The target is a phosphatase from Rhodococcus, possibly a single domain of it. Its binding site combines helices and loops, with exposed nonpolar side chains set among charged ones. The binder is a helical miniprotein of 76 residues. All structures and changes in binding described here are computational predictions, not measurements.

Target sequence: MNTRIASPHRETTRLTVSTGNYRTDAAAVIFDLDGVLVDSHPQIDRALQQWAHSRDVDLRTWRQEAHALTDPEFIALVAPHLDMKTETDALRSIEYSLAGTTRAHRGAQQTYGKIPHDLRCIVTSGSRSTVLRRINSAKLPSPRILVAAEDVRYGKPHPEPYLLALEHLRASATEVVVVEDSPAGARAARAAGLAVIGIAETESIRQNLLEEAVVDCIPDLSFLTVTPRSSQSHPDCEGALPRD

Starting binder sequence: MKKLSKEEFYQSFKKAFKDNPPKYIAALAYAVDKHPEEFTEEEKEFVYSLYKRGRIDTDEEFERFFNLVWREYQKQ

Here is the predicted structure of the unmutated complex.
Amino acid sequence: MNTRIASPHRETTRLTVSTGNYRTDAAAVIFDLDGVLVDSHPQIDRALQQWAHSRDVDLRTWRQEAHALTDPEFIALVAPHLDMKTETDALRSIEYSLAGTTRAHRGAQQTYGKIPHDLRCIVTSGSRSTVLRRINSAKLPSPRILVAAEDVRYGKPHPEPYLLALEHLRASATEVVVVEDSPAGARAARAAGLAVIGIAETESIRQNLLEEAVVDCIPDLSFLTVTPRSSQSHPDCEGALPRD
Amino acid sequence: MKKLSKEEFYQSFKKAFKDNPPKYIAALAYAVDKHPEEFTEEEKEFVYSLYKRGRIDTDEEFERFFNLVWREYQKQ
Repeated sequence: MNTRIASPHRETTRLTVSTGNYRTDAAAVIFDLDGVLVDSHPQIDRALQQWAHSRDVDLRTWRQEAHALTDPEFIALVAPHLDMKTETDALRSIEYSLAGTTRAHRGAQQTYGKIPHDLRCIVTSGSRSTVLRRINSAKLPSPRILVAAEDVRYGKPHPEPYLLALEHLRASATEVVVVEDSPAGARAARAAGLAVIGIAETESIRQNLLEEAVVDCIPDLSFLTVTPRSSQSHPDCEGALPRD
Repeated sequence: MKKLSKEEFYQSFKKAFKDNPPKYIAALAYAVDKHPEEFTEEEKEFVYSLYKRGRIDTDEEFERFFNLVWREYQKQ
């Protein structure tokens, strides 16, 4: 009998997740880091420029992929003739050195920080040490559950990072919502069976994410509400509003 | 730094590939997925079959794979 997969939400969904156009009950929320929780794309771009400069590597075709792919996969894409370990170590060193000035993305501290630490997770293509430094610099709570580049054999757009996150959360895909800003990340999450809310600062980004069948796009996390779900989900309680 | 000859690139790539074949296969599969119009149907089927398998089994497969990698490198 296979019906246990068909009823994922009843006792395990403790959050209400909403945007202006989307609302669901969820057991947990998974956040991408770069471009979602932290404003790190300029630092990633600077690290790439520094790394590529001394190596005569042309970034014109694939620059944006550095925001979504792991360093070794990105290196395999743009410089397949270079030693992957040597170059991964070099790029990570530059990324780490720049991580100490990372700021939280708009809305991240309020939205991410409000979620109980067992009901939130970070899935990132970044290396663990760099990511933890970015999170700390941005004054975000340390994640109890973090899936970093070192934890997976295949990064985004492969579903593995999100499947591993679901395993750690002990939740089914239908109970969990992902927040992502990249097409590769959205594809990874969708391939794992997860609903995705896109972060899109421009119409171009929004269109690219819509092609990955995200459920909604919002400009930043100030447009996302995540609240505890209660038996009295109808907030008509007189005691909460002292206007008699 | 000067652009490598095809033979110099081949020798460097062959060394790099041996350390982590799945990563290089995934990278080319990603390129195919992003710009499918730049590949024939036969080339796409070949790359996707290697991606599903996660390895290259024969010298003939490696030479075909390398020629695609080289072609992509030449575009940069």

Initially, binder helices 1 and 4 meet the target loop around P80 and H81, while helix 2 runs from target Y154 across A76 and L77 to W62. Each mutant is built on and compared with the template, the best design so far.

The first mutant, F9Y+Y73Q, alters F9, which packs against target P80 and H81, and Y73, which also meets H81. The modelled interface deteriorates sharply, and no reliable pose is found. An added hydroxyl and a lost ring may both disturb packing around this loop, but their effects cannot be separated.

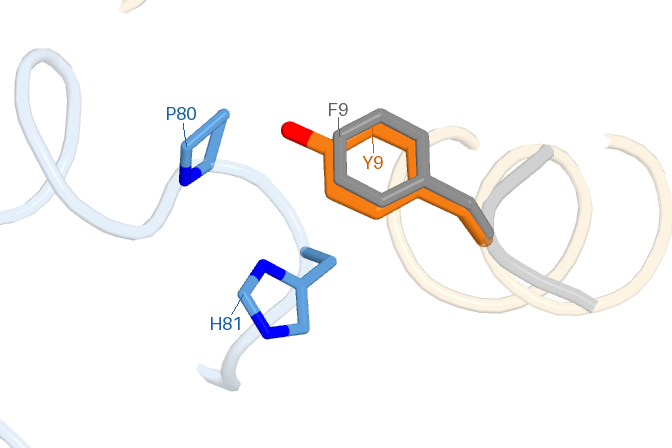
F9Y overlaid on the template's pose near target P80 and H81, with the old side chain gray, the new one orange and target residues blue. Here and below, any dashes link polar atoms that lie close in one sampled model; some don't hold up in repeat predictions, and the text doesn't count them.

Q76D changes the binder's C-terminal residue, which only grazes target D58, R60, T61, L77 and V78. The result is a large deterioration of the modelled interface, with no dependable placement of the binder. A further carboxylate may be unwelcome near target D58 and the nonpolar L77 and V78.

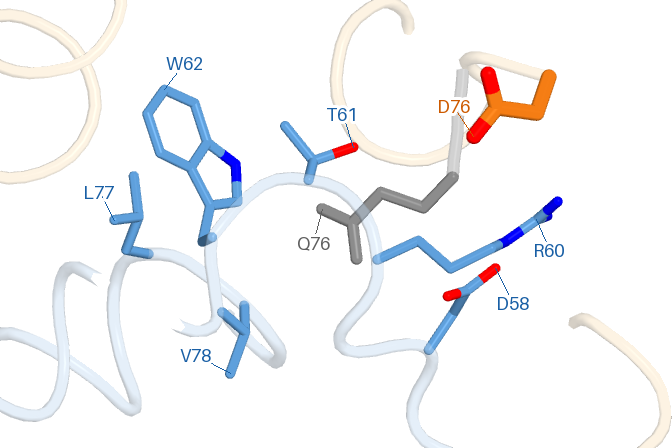
Q76D overlaid on the template's pose, with target D58, R60, T61, L77 and V78.

F13Y adds a hydroxyl to a helix 1 ring resting on target P80. The modelled interface deteriorates greatly. Tyrosine still reaches P80, so the contacts offer no explanation; partial burial of an unpaired hydroxyl is one possibility.

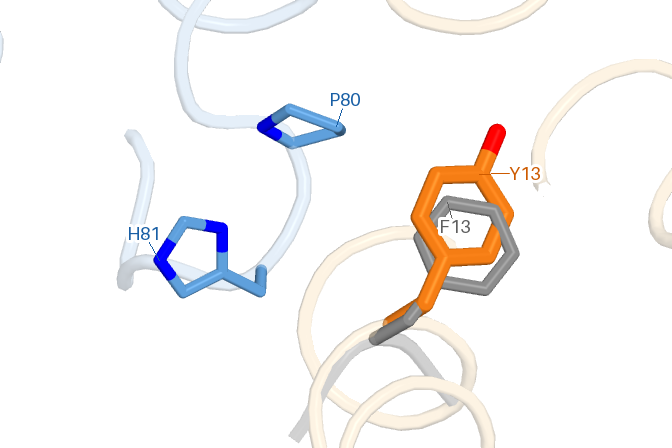
F13Y beside target P80 and H81.

K2R+F9Y changes a lysine that brushes target D56, along with the phenylalanine on target P80 and H81. Severe deterioration of the modelled interface follows, and the pose becomes uncertain. Since K2R preserves charge and F9Y also occurs in the first mutant, suspicion falls on the tyrosine, although it is never tested alone.

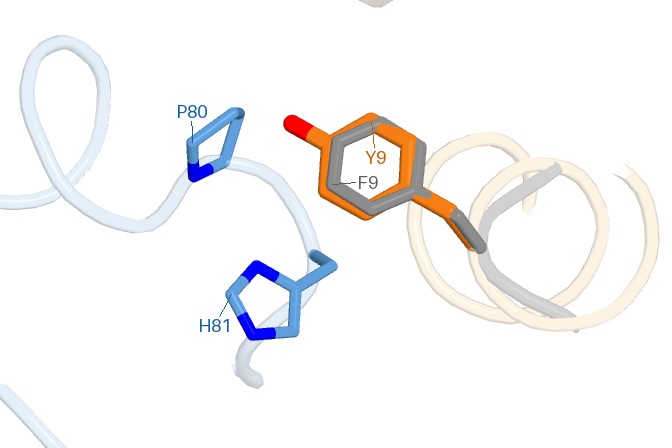
F9Y overlaid on the template's pose, with target P80 and H81.

A16S replaces a helix 1 alanine in marginal contact with target P80 and L82. The modelled interface improves, and this mutant becomes the template. Serine hydrogen-bonds to the backbone of target L82, probably supplying a polar partner for the loop while adding little bulk. Elsewhere, binder P22 gains contact with target R153, and binder Y30 leaves target L77.

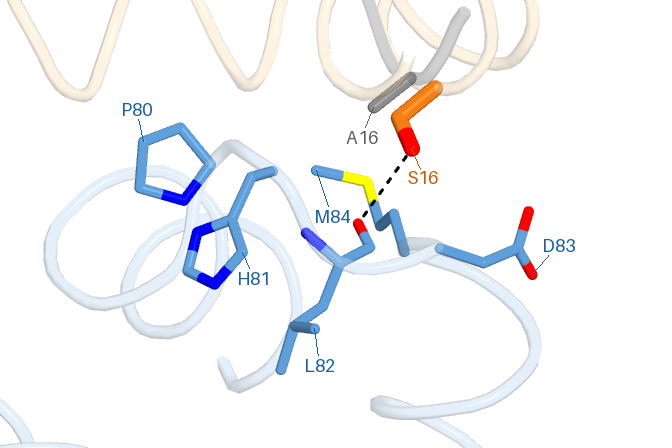
A16S beside the target segment from P80 to M84.

Y73L exchanges the helix 4 ring that lies against target H81 for an aliphatic side chain. Here the modelled interface deteriorates. Leucine packs on target P80 instead, suggesting that a flat aromatic ring is the better partner for the histidine.

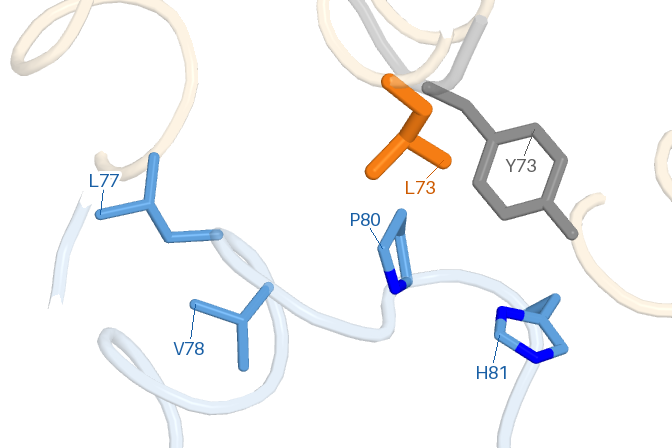
Y73L with target L77, V78, P80 and H81.

A27I enlarges a helix 2 residue facing target A76 and L77. The modelled interface undergoes a large deterioration. Isoleucine keeps both neighbors and adds target E73, with which binder K23 also forms a salt bridge. However, binder N20, P22 and Y51 lose their packing on target M84, R153 and Y154, respectively. The branched side chain probably wedges apart closely fitting surfaces.

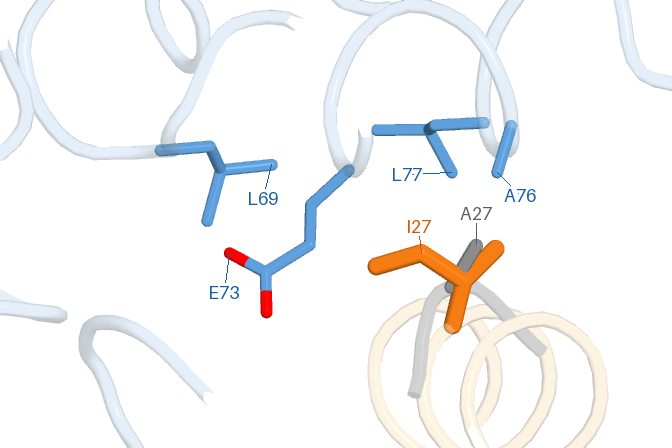
A27I with target L69, E73, A76 and L77.

Y24H+Q76L alters the tyrosine covering target A76, P80 and M84 and the terminal glutamine, which now lies against target V78. The modelled interface improves, and both mutations enter the template. Each new residue keeps its predecessor's partners, and binder Y30 regains target L77. The smaller ring may fit more easily, and leucine may better match the nonpolar valine, but neither can be credited individually.

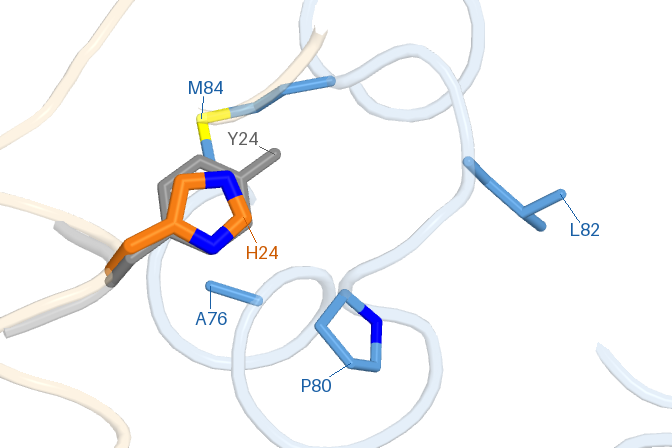
Y24H with target A76, P80, L82 and M84.

S16G removes the side chain of the residue bonded to the backbone of target L82. The modelled interface deteriorates steeply. Glycine makes no persistent target contact, and binder Y30 again loses target L77. The missing hydrogen bond is a likely cause, perhaps compounded by glycine's tendency to loosen helices.

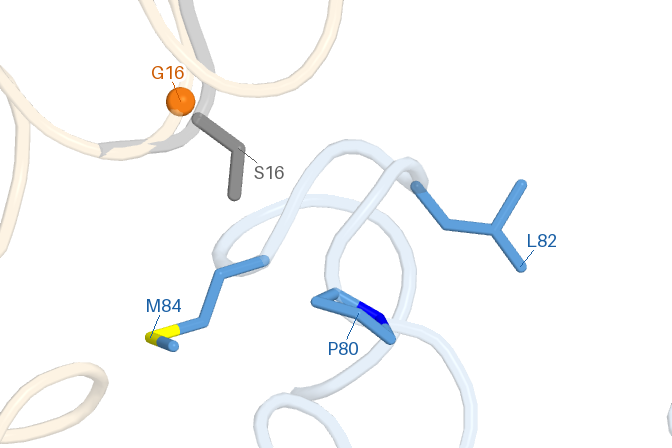
S16G with target P80, L82 and M84.

In F9L, leucine replaces the ring spanning target P80 and H81. This brings a deterioration in the modelled interface. Leucine touches only H81, and binder F13 and H24 also lose P80, although binder S16 gains a hydrogen bond to the backbone of target M84. Phenylalanine appears to hold together the cluster around the proline.

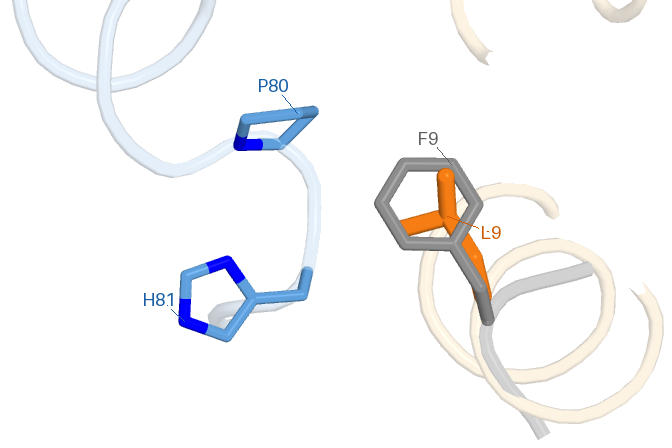
F9L beside target P80 and H81.

F13I+H24W changes two residues in contact with target P80, the second of which also meets target A76 and M84. With this pair, the modelled interface deteriorates. Both positions retain their partners, and binder L76 reaches P80. Binder S12 trades packing on target H81 for a hydrogen bond to its backbone, S16 shifts its bond from target L82 to M84, and N20 loses M84. The altered shapes may displace helix 1 along the loop, though either mutation could be responsible.

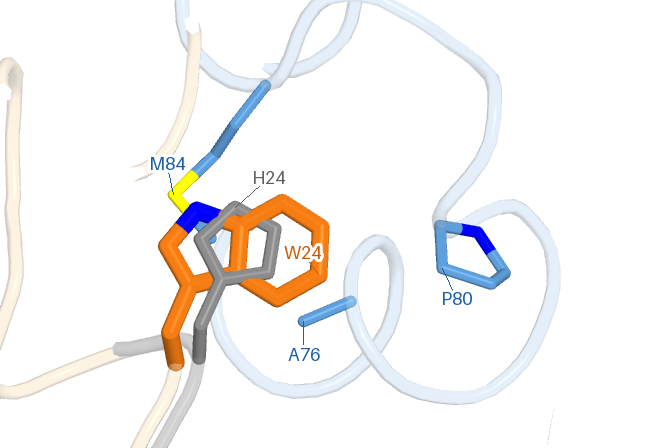
H24W with target A76, P80 and M84.

S16R+N20M lengthens both the serine bonded to target L82 and the asparagine lying on target M84. The modelled interface deteriorates substantially. Arginine hydrogen-bonds to the backbone of target P80, H81 and L82 and packs along H81 to D83, while methionine keeps M84. Yet binder F13, H24 and V69 all lose P80. The added bulk may push the loop away from its nonpolar partners, at a cost the new bonds do not repay.

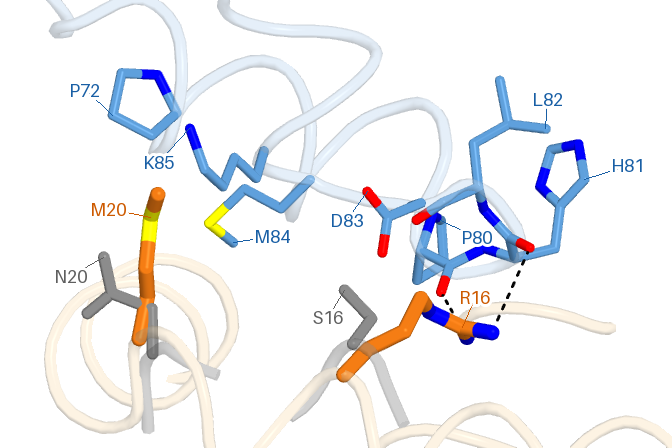
S16R+N20M with target P72 and the segment from P80 to K85.

P22Y+K23A alters neighbors at the start of helix 2. The proline packs on target R153 and Y154; the lysine contacts target P72, E73 and M84 and hydrogen-bonds to the R153 backbone. The modelled interface improves, so the pair is carried forward. Tyrosine keeps R153 and Y154, whereas alanine retains only P72 and E73. Binder L76 gains target T61, while binder N20 loses M84 and Y30 loses L77. A broad ring against the arginine and tyrosine, with a compact helix-forming neighbor, may seat the helix better, but the individual contributions are unresolved.

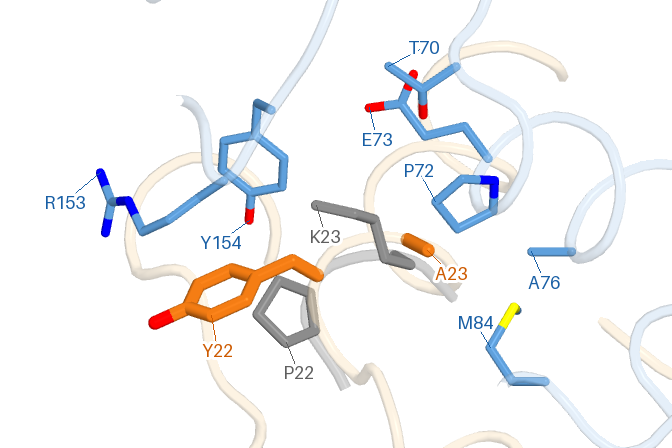
P22Y+K23A with target P72, E73, M84, R153 and Y154.

A23W+Y73H enlarges the alanine on target P72 and E73 and shrinks the tyrosine now touching target P80 and H81. The deterioration in the modelled interface is large. Tryptophan trades E73 for target M84, and histidine only skims target V78, P80 and H81. Binder Y22 loses target Y154, although Y30 recovers target L77. Crowding at position 23, looser packing at 73, or both may be responsible.

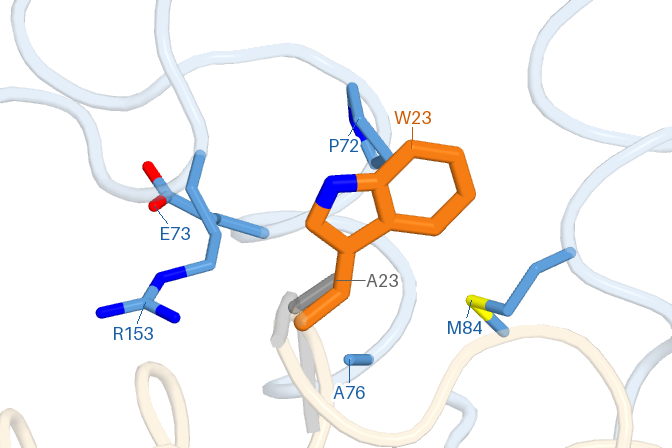
A23W with target P72, E73, A76, M84 and R153.

S12W+Y22F replaces the serine against target H81 and removes the hydroxyl from the ring on target R153 and Y154. The modelled interface deteriorates severely, leaving no trustworthy pose. Tryptophan may be too large to fit beside the loop, but a role for the lost hydroxyl cannot be excluded.

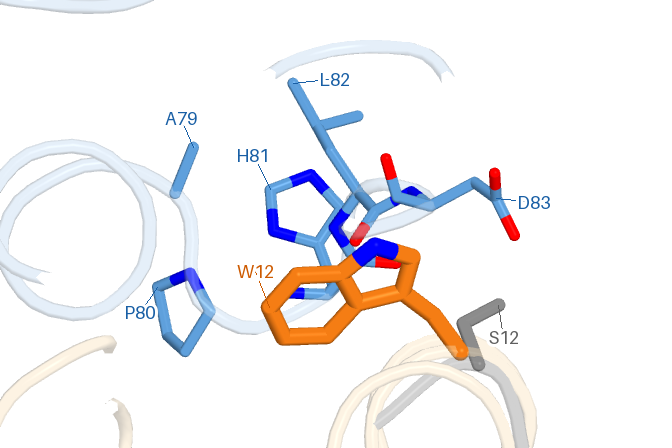
S12W overlaid on the template's pose, with the target segment from A79 to D83.

S16L+V69M changes the serine bonded to target L82 and a helix 4 valine that packs on target P80. The modelled interface deteriorates by a wide margin. Leucine lies against target H81, L82 and D83 without the hydrogen bond, and methionine makes only glancing contact with target A76 and P80. Binder A23 gains target M84, but S12 loses H81, and F13 and H24 lose P80. As with S16R+N20M, larger side chains seem to disrupt the fit around the proline.

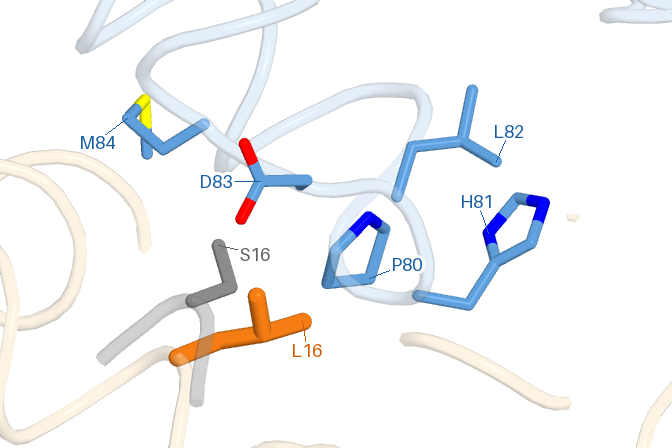
S16L beside the target segment from P80 to M84.

The best design overall is A16S+P22Y+K23A+Y24H+Q76L. Its interface is confidently predicted and greatly improved over the starting model.

Final binder sequence: MKKLSKEEFYQSFKKSFKDNPYAHIAALAYAVDKHPEEFTEEEKEFVYSLYKRGRIDTDEEFERFFNLVWREYQKL

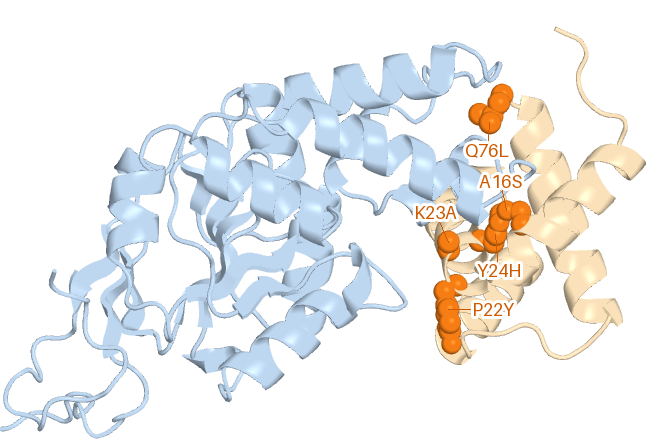
The final complex, with the target pale blue, the binder pale orange and side chains that differ from the start as orange spheres.

The predictions favor a binder that closely surrounds target P80 and H81, using phenylalanine at positions 9 and 13, tyrosine at 73 and compact residues at 12 and 69. Serine at 16 provides a small hydrogen-bonding partner for the target L82 backbone. On helix 2, they favor alanine at 27 against target A76 and L77 and, with evidence only from paired mutations, tyrosine at 22, alanine at 23 and histidine at 24, the last accompanied by leucine at 76 near target V78. Binder Y30, which packs on target W62 and hydrogen-bonds to E65, and the salt bridges from binder K15 and D33 to target D83 and R187 also contribute contacts but are untested. The models argue against an added hydroxyl at 13 and probably 9, leucine at 9 or 73, glycine at 16, aspartate at 76, and extra bulk at 27 and probably 12, 16 and 23, especially where new contacts come at the expense of packing on target P80.